# Side-chain swaps in a minibinder against superoxide dismutase

The site on superoxide dismutase considered here poses a problem of mixed chemistry. Aromatic and aliphatic side chains lie among polar and charged ones, so a binder must cover nonpolar surface without stranding groups that would otherwise bond to water. All structures and binding effects below are computed, and none has been tested by experiment.

Target sequence: MSAETLTYHHDKHHQTYVDTLNSIAAENPAIAKKTLEQIIQTETGKTFNQAAQVYNHTFFFNNLSPNGGGEPTGRVAELITRDFGSFEKFKEEFSAAAISHFGSGWVWLIADDGKLKIAQGHDAGNPIHESKTPLMNIDVWEHSYYIDYRNNRAEYVKNYWFLINWDFVNEKVAEAGL

Starting binder sequence: QRVTFDDFNELLDQVDPRHERLKVVLRFFMRSQFDRLAADDDDDDGGMTARDLLEIMRDVLRRNGLLQ

The two are predicted to dock like this:
Amino acid sequence: MSAETLTYHHDKHHQTYVDTLNSIAAENPAIAKKTLEQIIQTETGKTFNQAAQVYNHTFFFNNLSPNGGGEPTGRVAELITRDFGSFEKFKEEFSAAAISHFGSGWVWLIADDGKLKIAQGHDAGNPIHESKTPLMNIDVWEHSYYIDYRNNRAEYVKNYWFLINWDFVNEKVAEAGL
Amino acid sequence: QRVTFDDFNELLDQVDPRHERLKVVLRFFMRSQFDRLAADDDDDDGGMTARDLLEIMRDVLRRNGLLQ
Repeated sequence: MSAETLTYHHDKHHQTYVDTLNSIAAENPAIAKKTLEQIIQTETGKTFNQAAQVYNHTFFFNNLSPNGGGEPTGRVAELITRDFGSFEKFKEEFSAAAISHFGSGWVWLIADDGKLKIAQGHDAGNPIHESKTPLMNIDVWEHSYYIDYRNNRAEYVKNYWFLINWDFVNEKVAEAGL
Repeated sequence: QRVTFDDFNELLDQVDPRHERLKVVLRFFMRSQFDRLAADDDDDDGGMTARDLLEIMRDVLRRNGLLQ
């Protein structure tokens, strides 16, 4: 199964998140006129959290492919080398951020004024709220207070690299004008 | 009656063992989603339930040919 197929079916079945956001929009006509990304950029509180949850989860599944992984290809490979020195260096820095993130949240690869950076968001945090372009993400939730939780997260991050949909990441690079 | 993360684990057990890396990633990710749903005490109008999430993921796995 391609990453595009997984993404399409997942989006069709995220209707419950969408229904919640539509209920909010029914009570606020200004929200009803906004796109999901506009809501994430302009709103706070419950409205932001619901919109960001829809976005972050959709993004995460689009970022994965059962047949993904390997080294980056296309434009994003060039940008990673430019801004991090190598894919190996980027992978090391992104993994370290994901493994060491305190609490619950997301680690993002973002475009910020044409430069690639690693950013972290707590809880539902999303770089669009700060007018930065998300290119890649990983969910980093604190499962327990066990002393071995870091080992479980490390294994999760290790397996994540074998599933990255680089075509999706490159689609986001193009949307950023890079 | 109450759907929990254990129900999702049972669903993942139906996924072909050759996709073990995907199962690891999904297990970790979905644990966080179920924990978030359990932590949401203030939602009066019943947003996404644990049962909704399980059924969404069942359909995703089935349509992608990941369930036997």

The 68-residue binder meets the target mainly through its second and third helices. Each candidate carries one or more swaps in the binder and is compared with the template, the best design up to that point.

## 1. Positions 24 and 30

The candidate changes valine 24 to proline and methionine 30 to tyrosine, both in helix 2. The valine rests against target Asn159, while the methionine grazes target Phe61.

Predicted affinity falls sharply, and the template stays. No reliable binding arrangement emerges. Proline lacks the backbone NH that a helix needs and is the likelier cause, although the tyrosine may contribute.

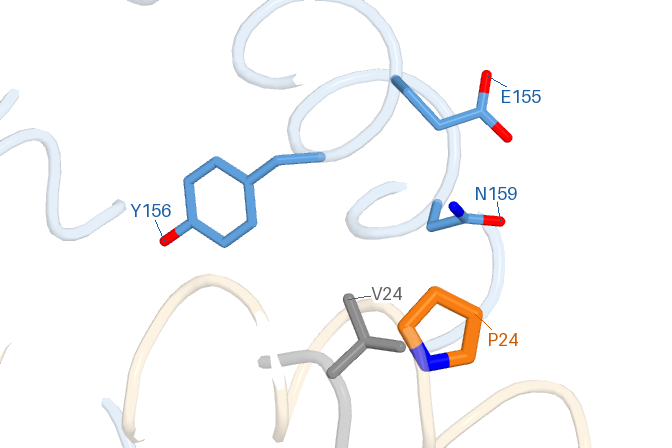
Valine 24 to proline beside target Glu155, Tyr156 and Asn159, with the old side chain gray, the new one orange and target residues blue. These views use one predicted model apiece and draw its polar contacts as dashes; the text goes by what most predictions agree on, which may be fewer bonds.

## 2. Positions 26 and 59

Leucine 26 to glutamate accompanies aspartate 59 to serine. The leucine lies against target Phe61, and the aspartate, in helix 3, against target His13.

The pair is strongly disfavored by the calculation and is dropped. The binder's placement becomes uncertain. A carboxylate may be costly to bury against a phenyl ring, but the serine's share is unknown.

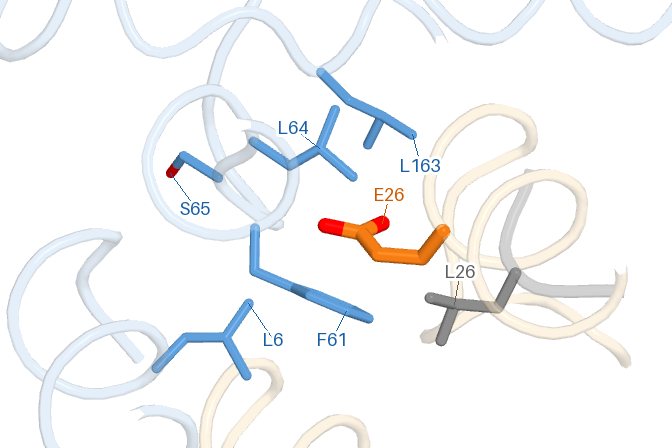
Leucine 26 to glutamate, overlaid on the earlier pose, near target Phe61, Leu64 and Leu163.

## 3. Position 60

The single swap is valine 60 to phenylalanine, in helix 3. The valine only brushes target Leu6, His9 and His10.

This is predicted to impair binding severely, so valine stays. No dependable pose is found, which suggests that this template accommodates the ring poorly.

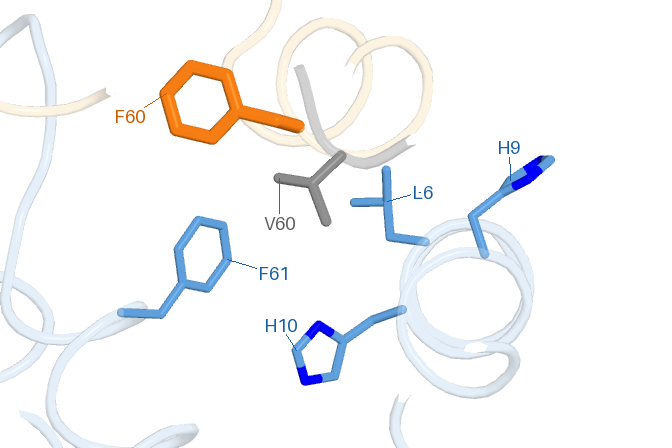
Valine 60 to phenylalanine near target Leu6, His9, His10 and Phe61.

## 4. Position 25

Valine 25 to isoleucine enlarges a helix 2 residue nestled among target Tyr156, Asn159, Tyr160 and Leu163.

Predicted affinity decreases, and the swap is discarded. The model cannot place the binder with confidence. Since both residues are branched and nonpolar, the extra carbon probably crowds a snug site.

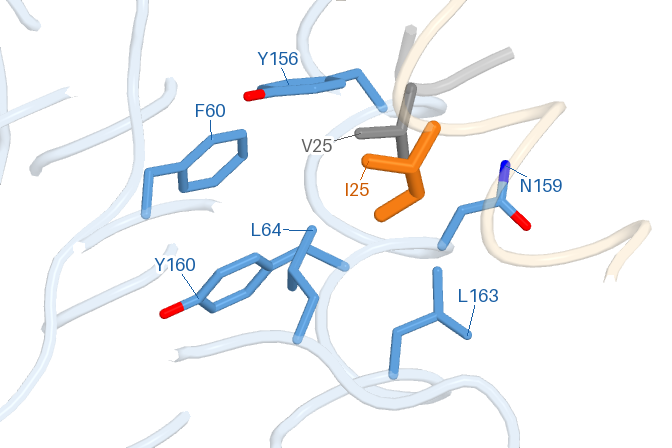
Valine 25 to isoleucine among target Tyr156, Asn159, Tyr160 and Leu163.

## 5. Positions 21 and 24

Helix 2 receives arginine 21 to tyrosine and valine 24 to tryptophan. Both original residues touch target Asn159; the arginine hydrogen-bonds to it and also lies against target Phe162.

The swaps are expected to reduce affinity greatly, and neither is kept. The complex has no well-defined geometry. Loss of the arginine's bond or the bulk of the rings could be responsible.

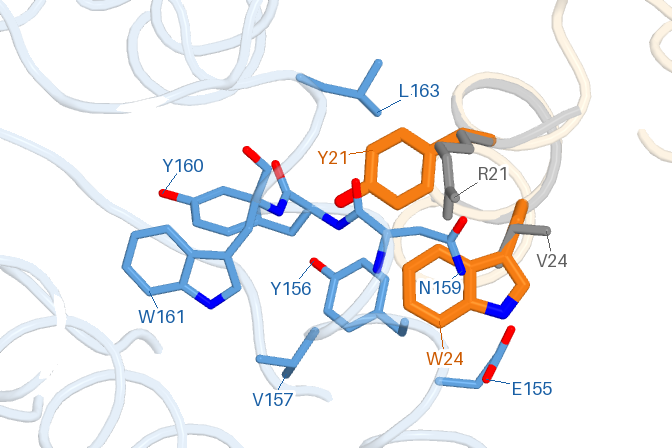
Arginine 21 to tyrosine and valine 24 to tryptophan, overlaid on the earlier pose, near target Glu155, Asn159 and Leu163.

## 6. Position 55

Glutamate 55 to aspartate shortens an acidic helix 3 side chain that has no lasting contact with the target.

Predicted affinity rises, and this candidate becomes the template. The aspartate also stays clear of the target. Elsewhere, binder Asp35 trades packing on target Trp141 for His143, and binder Val25 leaves target Tyr160. These changes do not readily explain the gain.

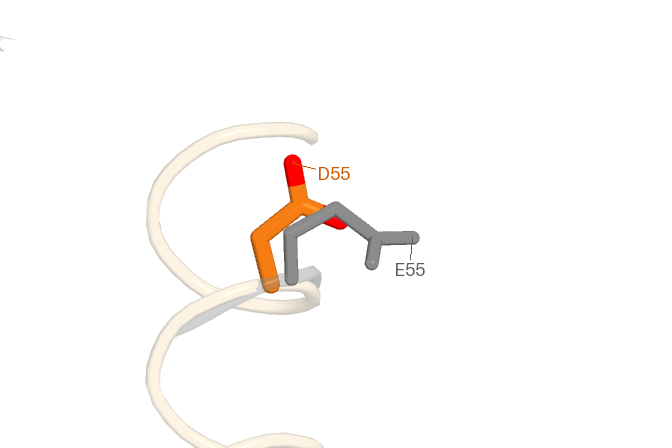
Glutamate 55 to aspartate, with the old binder overlaid on the new pose and no target residue close enough to draw.

## 7. Positions 24 and 45

Valine 24 to alanine is paired with aspartate 45 to glutamate, in helix 3. In the template, the valine barely reaches target Asn159, and the aspartate skims target Lys46.

The pair is predicted to improve binding, and both swaps carry forward. The alanine grazes target Tyr156, while the glutamate finds no steady partner. The binder shifts: its Phe29 moves from target His57 and Phe61 to Ile138 and Tyr156, and its Met30 meets target His57. A smaller residue 24 might let the helix reseat, but neither swap is tested alone.

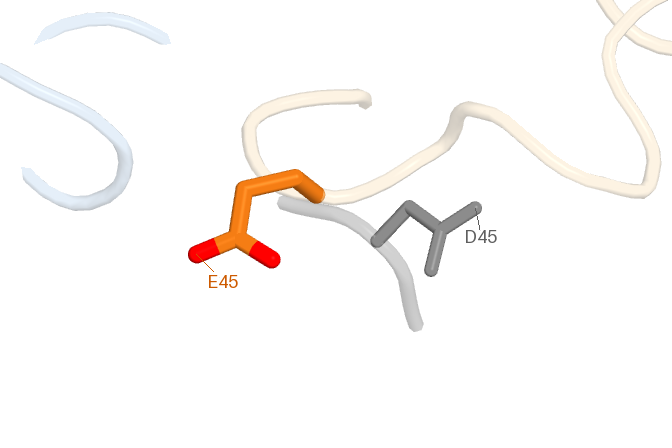
Aspartate 45 to glutamate, with no target residue near enough to be shown.

## 8. Positions 21, 45, 56 and 59

The swaps are arginine 21 to leucine, glutamate 45 to glycine, isoleucine 56 to glutamate and aspartate 59 to glutamate. The arginine bonds to target Asn159 and touches Phe162 and Leu163, while Glu45 has no regular contact. The isoleucine meets target Val18 and Val54, and the aspartate hydrogen-bonds to target Thr16.

Predicted affinity falls steeply, leaving the template unchanged. No trustworthy pose results. Plausible costs include the arginine's lost bond, a flexible glycine in a helix and a charge facing valines.

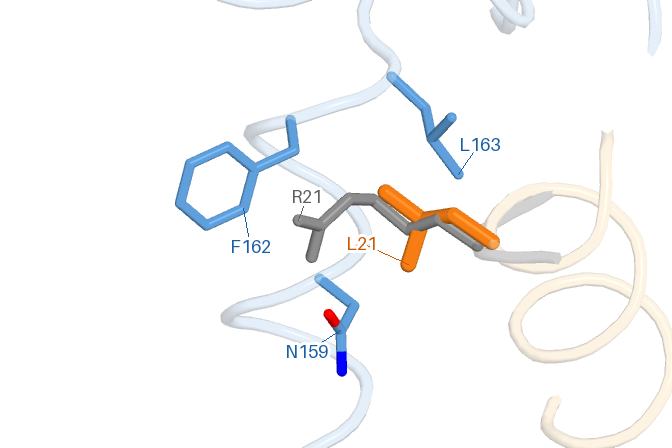
Arginine 21 to leucine, overlaid on the earlier pose, beside target Asn159, Phe162 and Leu163.

## 9. Positions 25 and 66

Valine 25 to isoleucine now accompanies leucine 66 to isoleucine. The valine contacts target Asn159 and Leu163; the leucine, in the binder's tail, touches target Phe61.

The calculation strongly disfavors this candidate, which is set aside. Its pose is unresolved. This agrees with crowding at position 25, though altered branching at 66 may add to the loss.

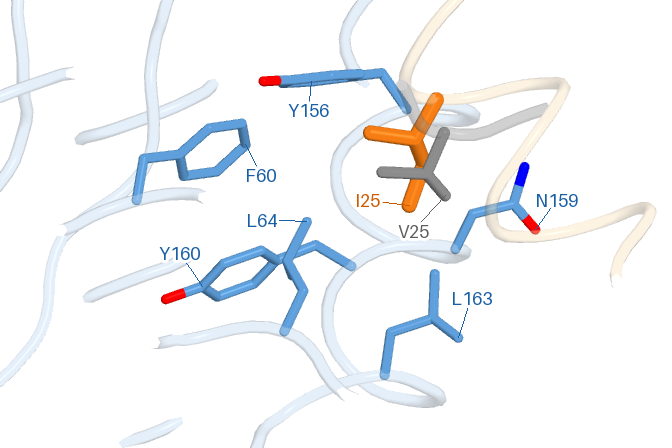
Valine 25 to isoleucine, with target Phe60, Tyr156, Asn159 and Leu163 around it.

## 10. Position 52

Aspartate 52 to phenylalanine replaces a helix 3 residue that touches target Val18 and hydrogen-bonds to target Thr20.

The swap is expected to reduce affinity and is not retained. The ring settles on target Val54 as the binder moves. Binder Phe29 regains target His57 and Phe61 but loses Ile138, and binder Arg21 leaves target Leu163. The ring's packing may not repay the lost bond and the rearrangement.

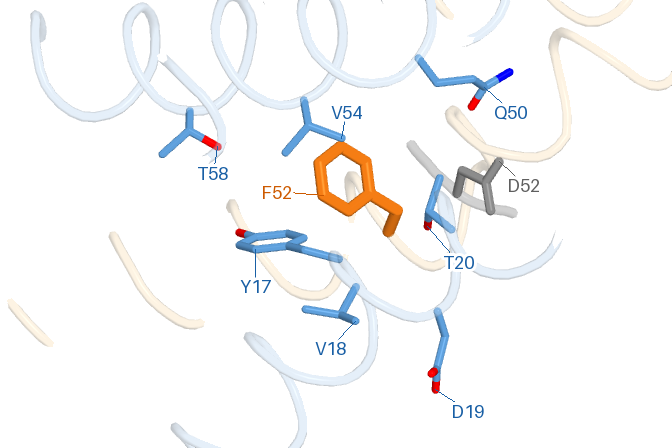
Aspartate 52 to phenylalanine near target Val18, Thr20 and Val54.

## 11. Positions 28 and 61

This candidate combines phenylalanine 28 to glutamate with leucine 61 to glutamate. The phenylalanine lies across target Asn152, Arg153 and Tyr156, and the leucine meets target Phe61.

A large decrease in predicted affinity rules out the pair. No convincing complex forms in the model. Both swaps replace nonpolar packing with charge, which probably costs more than target Arg153 could offset.

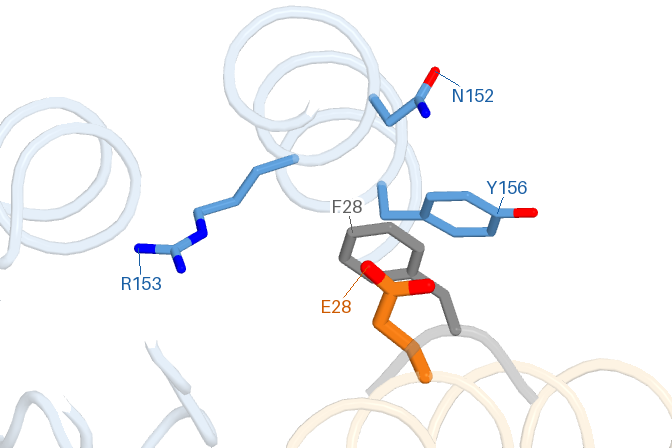
Phenylalanine 28 to glutamate, overlaid on the earlier pose, beside target Asn152, Arg153 and Tyr156.

## 12. Positions 59 and 64

Helix 3 takes aspartate 59 to glutamine and asparagine 64 to tyrosine. The aspartate bonds to target Thr16, and the asparagine sits against target Phe61.

These swaps are predicted to impair binding greatly, and the template stands. The binding geometry is uncertain. Every replacement of Asp59 so far accompanies a large loss, but always with other swaps, so its role is unproven.

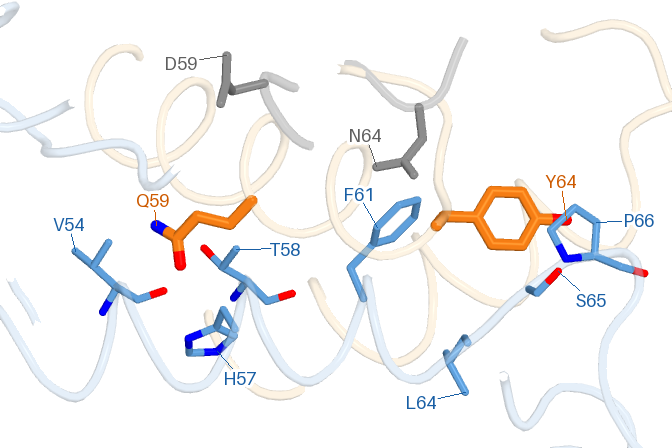
Aspartate 59 to glutamine and asparagine 64 to tyrosine, overlaid on the earlier pose, near target His57, Thr58, Phe61 and Pro66.

## 13. Positions 28 and 52

Phenylalanine 28 to isoleucine joins aspartate 52 to leucine. The ring covers target Asn152, Arg153 and Tyr156, while the aspartate contacts target Val18 and Thr20.

Predicted affinity increases, making this the template. In a shifted pose, the isoleucine meets target Trp141 and the leucine meets target Val54. Binder Phe29 and Leu53 pack against target Phe61, and binder Val25 regains target Tyr156. Aliphatic side chains may fit these spots better than rings, although the two contributions cannot be separated.

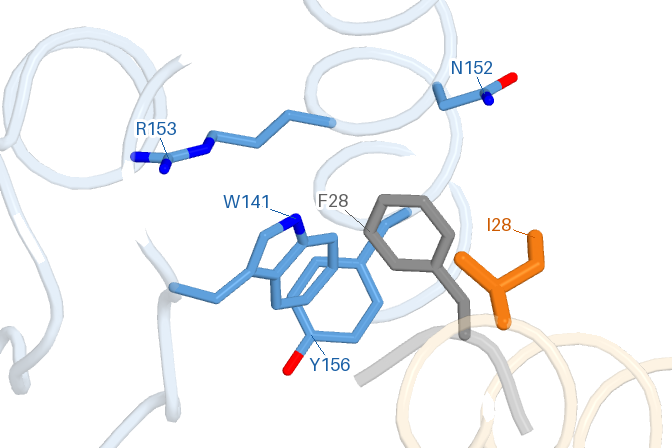
Phenylalanine 28 to isoleucine near target Trp141, Asn152, Arg153 and Tyr156.

## 14. Position 48

Methionine 48 to arginine introduces charge where helix 3 rests on target Gln53 and His57.

The swap is expected to reduce affinity substantially, and methionine remains. The arginine finds no stable partner, while binder Leu53 loses target Phe61 and binder Ile56 loses target Val54. In this setting, it seems to loosen the helix's packing without compensation.

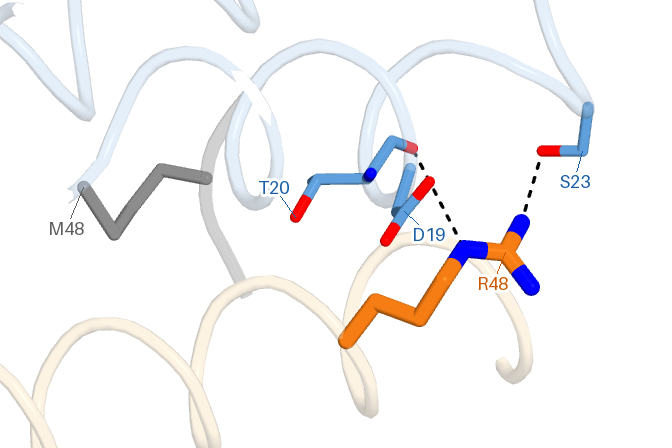
Methionine 48 to arginine, with the old binder overlaid on the new pose, near target Asp19, Thr20 and Ser23.

## 15. Position 56

Isoleucine 56 to glutamine alters a helix 3 residue surrounded by target Thr16, Val54, His57, Thr58 and Phe61.

Predicted affinity falls markedly, and the candidate is dropped. The binder moves, leaving the glutamine without lasting contact. Binder Leu52 leaves target Val54, and binder Asp55 and Asp59 leave target Thr16. The isoleucine apparently anchors this template's helix.

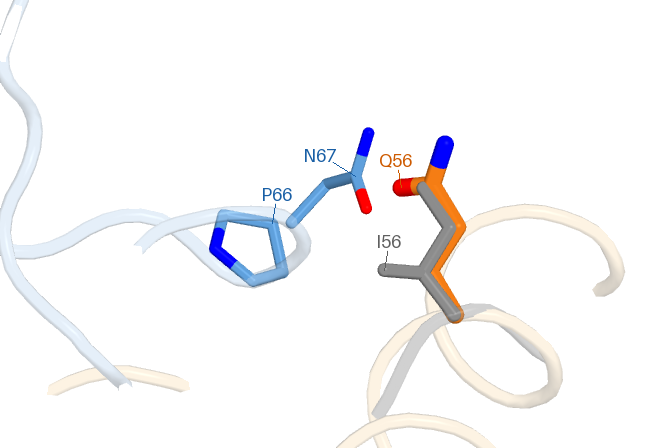
Isoleucine 56 to glutamine, with the old binder overlaid on the new pose, near target Pro66 and Asn67.

## 16. Positions 41, 48, 56 and 60

The candidate combines aspartate 41 to asparagine, methionine 48 to arginine, isoleucine 56 to glutamine and valine 60 to phenylalanine. The aspartate, in a loop, has no steady partner. The methionine touches target Gln53 and His57, the isoleucine spans the patch around target Val54 and Phe61, and the valine meets target Thr58, Phe61 and Asn62.

The combination is favored by the calculation and becomes the template. The binder repositions, with its Arg48 forming a salt bridge to target Glu27. Binder Gln56 hydrogen-bonds to target Thr58 and touches Phe61, binder Phe60 packs on target Phe61 and Leu64, and binder Asn41 remains free. In helix 2, Phe29 gains target Trp106 and Ser32 bonds to target Asp139.

The swaps at 48, 56 and 60 each lowered predicted affinity alone, the last in an earlier template. They probably work together here because the new pose supplies partners for all three.

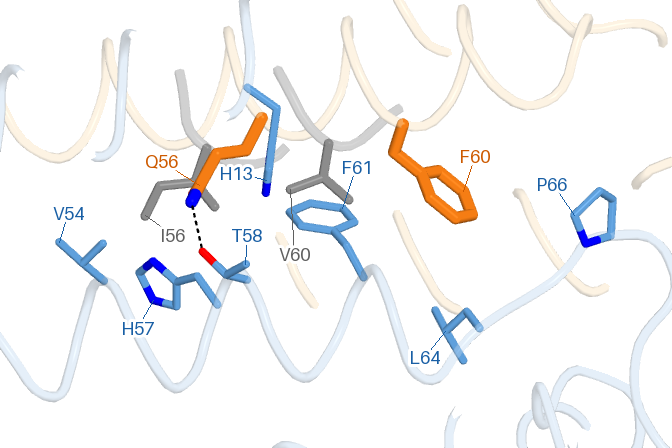
Isoleucine 56 to glutamine and valine 60 to phenylalanine near target His57, Thr58, Phe61 and Leu64.

## 17. Position 19

Histidine 19 to tyrosine changes a loop residue that lightly touches target Pro66.

The calculation disfavors the swap, so histidine stays. The tyrosine does pack against the proline, but binder Glu45 loses its salt bridge to target Lys46, and binder Leu53 leaves target Phe61. These distant losses may outweigh the local gain.

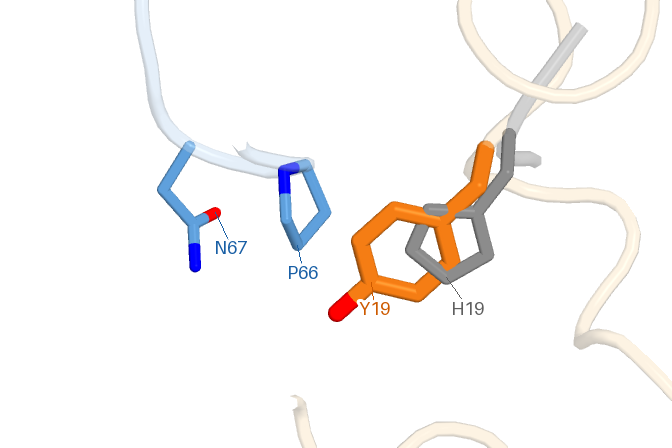
Histidine 19 to tyrosine beside target Pro66 and Asn67.

## What the predictions favor

Candidate 16, which includes the swaps from candidates 6, 7 and 13, is the best design. Its predicted binding is far better than the starting binder's, and its interface is modeled with confidence.

Final binder sequence: QRVTFDDFNELLDQVDPRHERLKAVLRIFMRSQFDRLAADNDDDEGGRTARLLLDQMRDFLRRNGLLQ

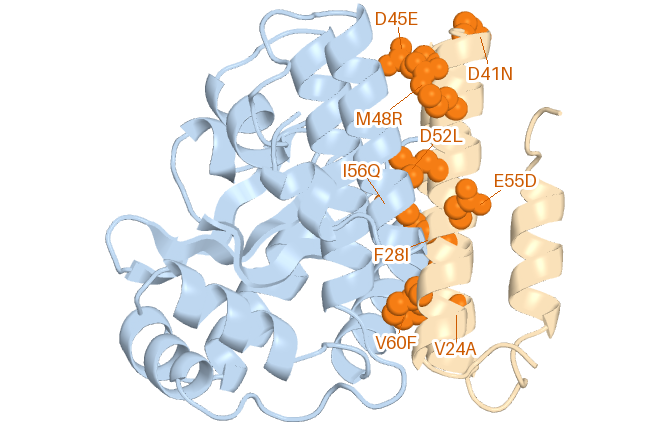
The final complex, with the target pale blue, the binder pale orange and side chains that differ from the start as orange spheres.

The predictions favor nonpolar cover for target Phe61, supplied by binder Leu26, Phe29, Met30, Leu53, Met57 and Phe60. Binder Phe29 also reaches target Phe60 and Trp106. Nearby, they favor compact aliphatic residues: binder Val25 against target Tyr156 and Leu163, Ile28 against target Trp141, and Leu52 against target Val54.

Polar side chains in the favored model have matching partners. Binder Ser32, Gln33 and Arg36 converge on target Asp139, binder Arg21 bonds to target Asn159, and binder Gln56 to target Thr58. Salt bridges link binder Asp42 and Glu45 to target Lys46, and binder Arg48 to target Glu27.

The calculations argue against isoleucine at binder position 25, phenylalanine at 52 and tyrosine at 19. On the weaker evidence of combined swaps, they also discourage proline or tryptophan at 24, glutamate at 26, 28 or 61, and replacing Arg21 or Asp59. Binder Arg48, Gln56 and Phe60 are favored only as a set, introduced together with Asn41.